User: Which surface of the target does this nanobody cover? The target is a bacterial protein with a phosphotyrosine protein phosphatase I domain.

Target sequence: MNLMLNGLTNSKDTFSIQSRWFSQGGYFPPFLIFMNALFICSRNQWRSPTAETVFRRYPNVQARSAGTSPNARHTVSINDIAWADKIFVMEQKHKSRLQAQFPRALQYKEMIVLDIPDDYRYMDEELIEILKESVEPYLSR

Starting nanobody: QVQLQESGGGLVQAGGSLRLSCAASGSISSNHSFTWYRQAPGKQREWVATMYLGDIPLYASSVEGRFTLSRDNAKNTVYLQMNSLKPEDTAVYYCNLYSPRDDYWGQGTQVTVSS

Predicted starting complex, target first:
């Protein structure tokens, strides 16, 4: 069974994946894919930190969050963009801000607009459900 | 409107402790998060820690294990207990009270950690 998706073709990446699976007590599936997911809102206070907390518990997902505002808890950087395999933004305005600020770094990056309004608090149960429904299809490739 | 007043800053030797306070005048709803930021001269403002609803704290990796947030709702005050202080903790510390409709900032309190 091929569980690997694009992006993990050099021996260093393959070796790191194998080491992690051996630490989990056993048989290494030959093609399990890890994904670096970056979640973006404006202030990195409520929506994107909730997404980070939820998805960091998924076995094949590394999750980070950031904000587009200079007043964000963590303002998005070029290193965050480079790290991400997929970028999930809460609203279209966040995609537009990222494209204006990082046009070259985003040229070949997949960005998904979730259309989640700024109506939710950190770890709101409804927000968690919306995030799972909206994001999970992109995690299984 | 809400006004924030930080206090508890000062000069301390490396390895020492300080407790910062952020007192809010006026009504603090459960809809706000409290955040401490810090800014050293010539550097960008850095996130330190956020207290969310339900007393759920998050910390920057540079301070985790050394700094602790707490809240006294009766006094409308959030505290930052800073232990094992290092010279790189030297900065002006700002309290921020945030919701989608409200963004209040204090004036800052100076923390200086001598080696």
């Amino acid at each position: 069974m091929n569980l690997m998706l694009n992006g993990l073709t050099n021996s260093k990446d393959t070796f790191s994946i194998q080491s992690r699976w051996f630490s989990q007590g056993g048989y290494f599936p030959p093609f399990l894919i890890f994904m670096n997911a970056l979640f973006i809102c404006s202030r990195n206070q409520w929506r994107s930190p909730t997404a980070e907390t939820v998805f960091r518990r998924y076995p094949n997902v590394q999750a980070r969050s950031a904000g587009t505002s200079p007043n964000a808890r963590h303002t998005v950087s070029i290193n965050d963009i480079a790290w991400a395999d997929k970028i999930f933004v809460m609203e279209q305005k966040h995609k537009s801000r990222l494209q204006a600020q990082f046009p070259r770094a985003l040229q070949y990056k997949e960005m998904i607009v979730l259309d989640i309004p700024d109506d939710y608090r950190y770890m709101d149960e409804e927000l968690i459900e919306i995030l799972k429904e909206s994001v999970e299809p992109y995690l299984s490739r | 409107q809400v006004q924030l007043q930080e206090s508890g800053g000062g000069l301390v030797q490396a390895g020492g402790s300080l407790r910062l306070s952020c007192a809010a005048s006026g009504s603090i709803s459960s809809n706000h998060s409290f955040t401490w930021y810090r800014q050293a001269p010539g550097k960008q403002r850095e996130w330190v820690a956020t207290m969310y609803l339900g007393d759920i704290p998050l910390y920057a990796s540079s301070v985790e294990g050394r700094f602790t947030l707490s809240r006294d709702n009766a006094k409308n005050t959030v505290y930052l207990q800073m232990n094992s202080l290092k010279p790189e903790d030297t900065a002006v510390y700002y309290c921020n009270l945030y919701s989608p409709r409200d963004d209040y900032w204090g004036q800052g309190t100076q923390v200086t950690v001598s080696s």

Model: It covers a patch made mostly of loops, around target R43, Q45, W46, N71, R73, R121 and Y122, mixing positive charges, amides and aromatic rings. Numbering runs sequentially along each chain, without an antibody scheme. Every structure and outcome here is a computed view of the interface, not a laboratory measurement.

User: Is the N31T variant predicted to bind more weakly than the starting design, or more strongly?

Model: More weakly, most likely. In CDR1, binder N31 rests against target R121, and with threonine the nanobody has no reliable placement. A branch so near the backbone may suit this spot poorly.

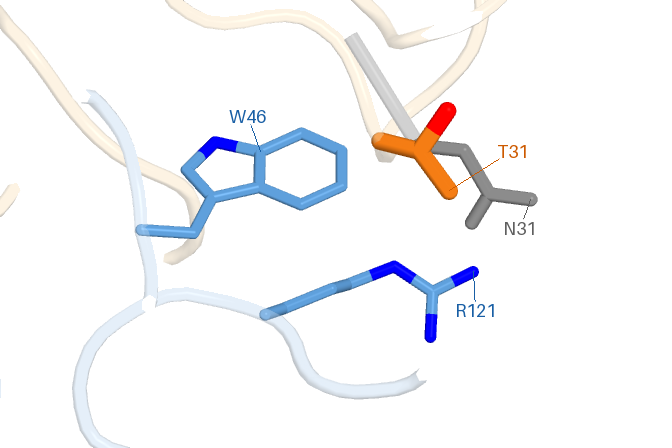
N31T near target W46 and R121, with the old side chain gray, the new one orange and target residues blue. Throughout, dashed lines are the polar contacts of just the one model drawn; the text follows the consensus of the predictions, so the two can differ.

User: How does L53I look for binding?

Model: Poor; predicted binding deteriorates. Binder L53, in CDR2, also lies against target R121. Isoleucine is just as greasy, yet the docking becomes uncertain, so its shape may be the trouble.

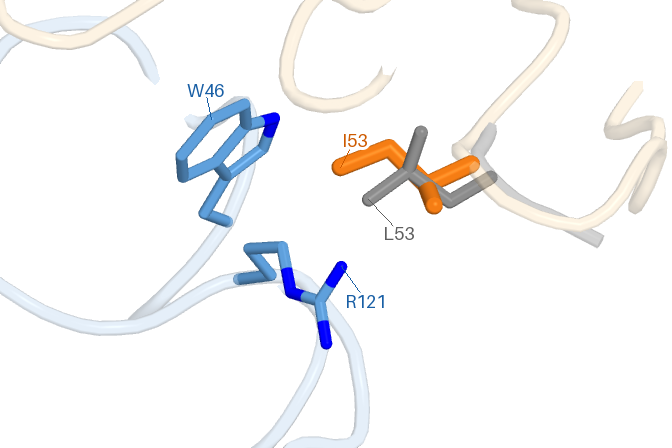
L53I beside target W46 and R121.

User: What happens to predicted binding when the nanobody carries T50M?

Model: It probably deteriorates. Binder T50, in CDR2, only grazes target Q45 and R73. Methionine leaves the complex without a dependable arrangement, perhaps because the longer chain crowds these polar residues.

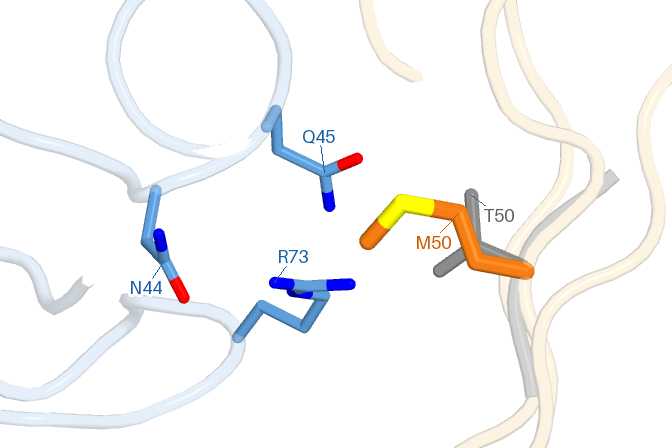
T50M laid onto the earlier design's pose, with target N44, Q45 and R73.

User: Is the L53S variant expected to be a poorer binder than the starting design?

Model: No, it is predicted to be better, and it becomes the working design. Serine gives up leucine's contact with target R121 and finds no steady replacement here. Binder N31 and Y98 now meet target W46, while binder T35 loses its hydrogen bond to target Q45 and binder P100 leaves target D118. Removing bulk may let the loops settle around the tryptophan.

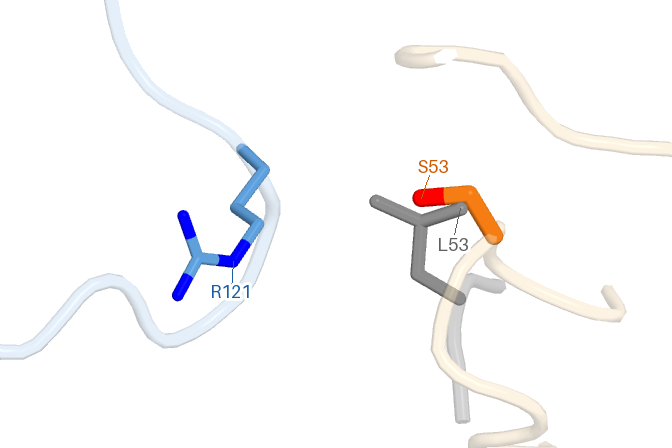
L53S near target R121.

User: Does D55G reduce modelled binding?

Model: Yes, it reduces predicted binding sharply. Binder D55, in CDR2, has no lasting contact with the target, so contacts don't explain why the pose turns uncertain. Glycine might loosen the loop, or the negative charge might matter near an arginine-rich surface.

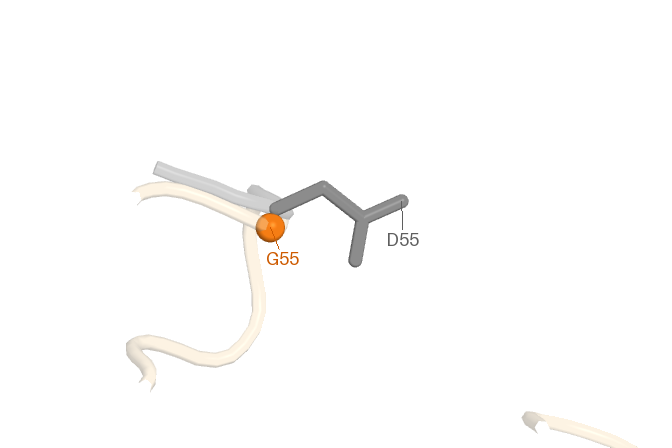
D55G, with no target residue close enough to draw.

User: Would S33D with Y98R be expected to bind more weakly than the working design, or more strongly?

Model: Much more weakly, most likely. Binder S33, in CDR1, hydrogen-bonds to target Q45 and touches W46, while binder Y98, in CDR3, lies against target R43, Q45 and W46. With new charges at both positions, no convincing pose emerges. This variant alone cannot apportion the blame.

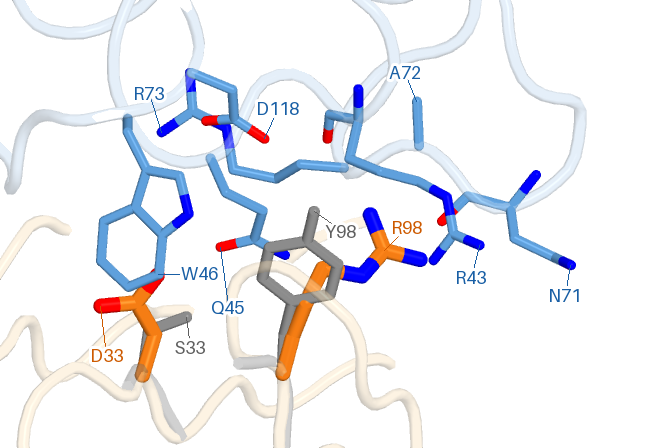
S33D and Y98R laid onto the earlier pose, with target R43, Q45, W46, N71, A72, R73 and D118.

User: How does Y98R with R101G look?

Model: Promising: predicted binding improves, and both edits join the working design. Binder R98 keeps the tyrosine's contacts and adds hydrogen bonds to target Q45 and the backbone of N71, despite the like charge of target R43 nearby. Binder R101 has no steady partner, and its glycine replacement just brushes target R43. Binder N31 also now hydrogen-bonds to target W46.

Arginine's reach may help, as may removing a positive charge from CDR3; this variant cannot separate the two. It does make S33D the likelier culprit in the previous pair.

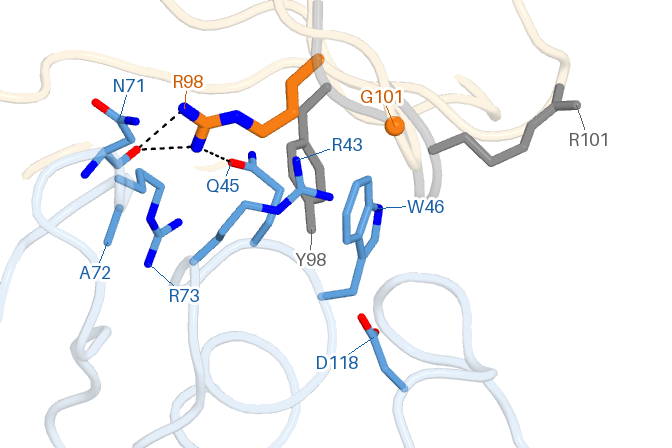
Y98R and R101G with target R43, Q45, W46, N71, A72, R73 and D118.

User: What happens with N31I and D102E together?

Model: Predicted binding deteriorates a great deal. Binder N31 hydrogen-bonds to target W46 and leans on R121, while binder D102, in CDR3, skims target R43. The variant cannot be placed with confidence. Isoleucine lacks hydrogen-bonding groups and branches like the earlier threonine, which makes it suspect, but D102E may contribute.

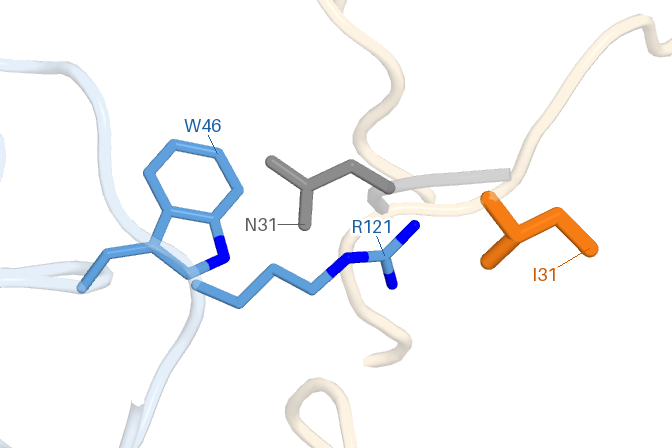
N31I laid onto the earlier pose, near target W46 and R121.

User: Is the S99N variant modelled as a poorer binder than the working design?

Model: Yes, far poorer in the prediction. Binder S99, in CDR3, lightly touches target R43 and W46. Asparagine keeps only the W46 contact, and neighboring binder R98 stops resting against target R43. The larger side chain may shift the loop.

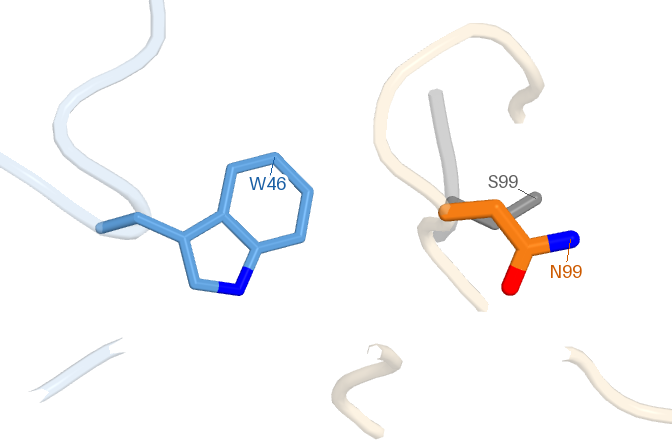
S99N beside target W46.

User: Does F34W reduce computed binding?

Model: Yes, a large drop is predicted. Neither ring at this CDR1 position makes steady contact with the target. However, binder N31 loses its hydrogen bond to target W46, and binder S33 comes against that tryptophan instead. The bigger ring probably reshapes CDR1 from within.

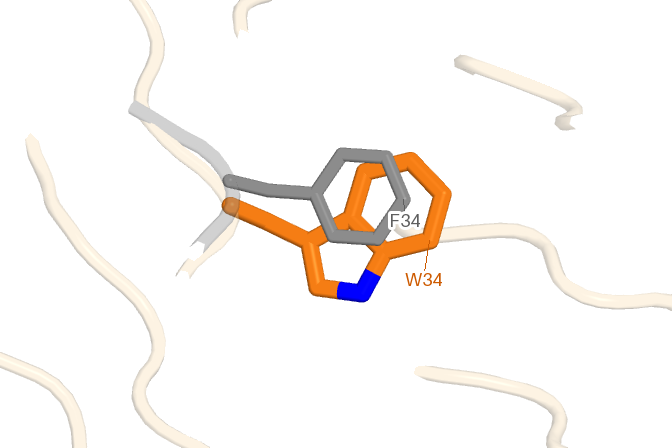
F34W, with no target residue within drawing range.

User: Is the S99Y variant predicted to bind more weakly or more strongly?

Model: Much more weakly, most likely. In place of serine's light contacts, binder Y99 and P100 form backbone hydrogen bonds to target R43, but binder N31 loses touch with target R121. Bulk here may move the nanobody, gaining at one edge while losing at another.

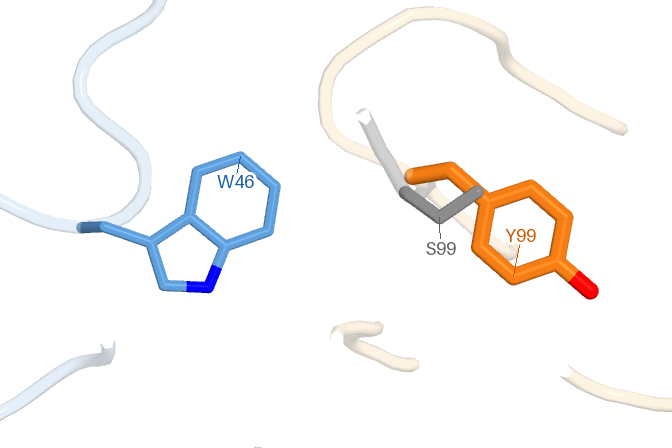
S99Y next to target W46.

User: How does T35S look?

Model: Promising: modelled binding improves, and the edit enters the working design. Both threonine and serine at this CDR1 position only skim target Q45. The gain appears in CDR3, where the backbone of binder D102 hydrogen-bonds to target R43. Dropping a methyl group may give that loop room to settle.

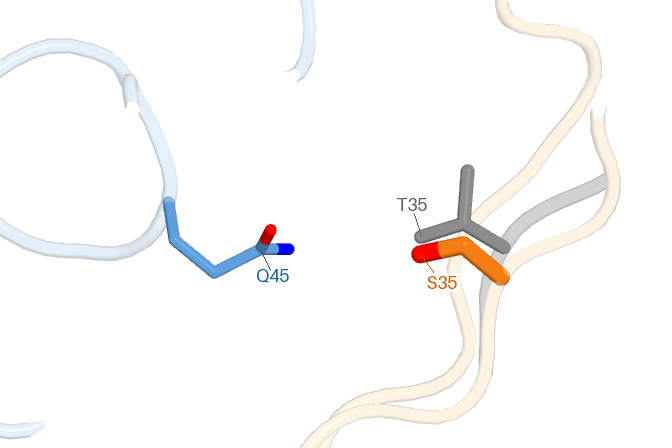
T35S beside target Q45.

User: What happens to predicted binding with R98Y?

Model: It probably deteriorates greatly. Tyrosine still lies against target R43, Q45 and W46, but lacks arginine's hydrogen bonds to Q45 and the N71 backbone. The working design's backbone hydrogen bonds from binder S99 and D102 to target R43 also vanish, and a salt bridge from binder D103 to R43 does not compensate. Since binder G101 stays, this isolates the value of R98 in this design.

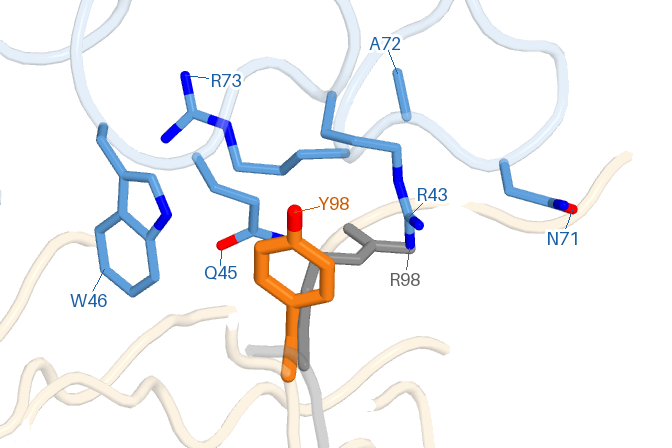
R98Y with target R43, Q45, W46, N71, A72 and R73.

User: With T35S now in place, is the S99Y variant expected to be a poorer binder than the working design?

Model: Yes, it is predicted to be far poorer. Binder S99's backbone hydrogen bond to target R43 gives way to a glancing contact between tyrosine and target W46. Binder D102 also loses its bond to R43, and binder R98 leaves W46, though the D103 salt bridge appears again. Like asparagine, tyrosine seems too large here.

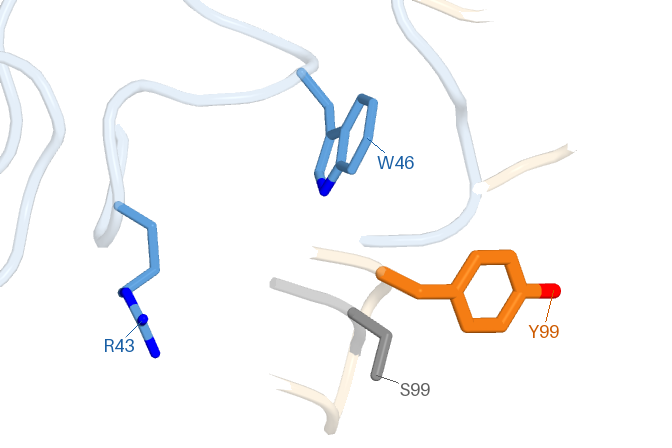
S99Y near target R43 and W46.

User: Does S30Y with R98K reduce modelled binding?

Model: Yes, predicted binding falls steeply, and no trustworthy pose remains. Binder S30, in CDR1, hydrogen-bonds through its backbone to target R121, and a bulky ring might disturb that. Lysine keeps binder R98's charge but lacks the broad guanidinium group suited to bridging target Q45 and N71. Either edit could be responsible.

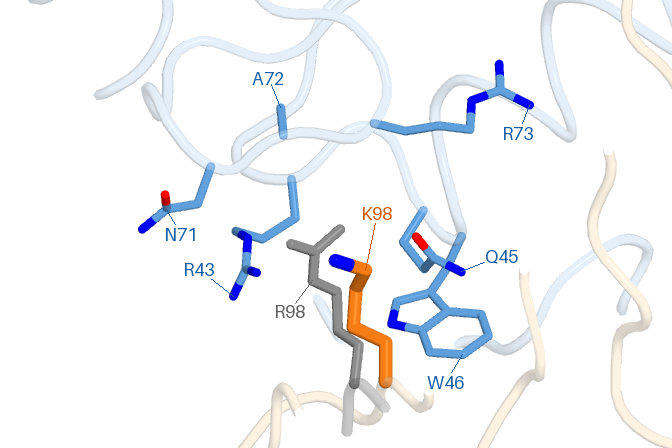
R98K with target R43, Q45, W46, N71, A72 and R73.

User: Which design comes out best overall?

Model: The one carrying T35S, L53S, Y98R and R101G. It is predicted to bind far better than the start, with a confidently modelled interface.

Final nanobody: QVQLQESGGGLVQAGGSLRLSCAASGSISSNHSFSWYRQAPGKQREWVATMYSGDIPLYASSVEGRFTLSRDNAKNTVYLQMNSLKPEDTAVYYCNLRSPGDDYWGQGTQVTVSS

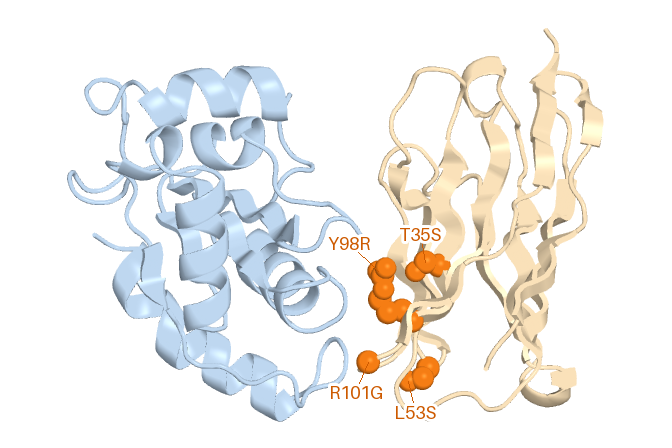
The whole final complex, target pale blue and binder pale orange, with side chains that differ from the start as orange spheres.

User: What does this target want from a binder?

Model: The predictions favor hydrogen bonding around target Q45 and W46. That means arginine at binder 98, reaching Q45 and the N71 backbone; serine at 33, bonding to Q45; and asparagine at 31, bonding to W46 while resting against R121.

They also favor serine at binder 35, 53 and 99. In the final model, target R43 is held by the backbones of binder S99 and D102, and target R121 by binder S53 and the S30 backbone. Aromatic and greasy side chains complete the interface, though no edit tests them: binder Y52 lies against target Q45, W46 and Y122, binder I56 and L58 against target Y122, and binder Y37 and W47 against target R73.

The predictions disfavor side chains that branch near the backbone at binder 31 and 53, added bulk at 34, 50 and 99, glycine at 55 and, less certainly, aspartate at 33. They also argue against trading the hydrogen bonds around binder R98 for a salt bridge to target R43.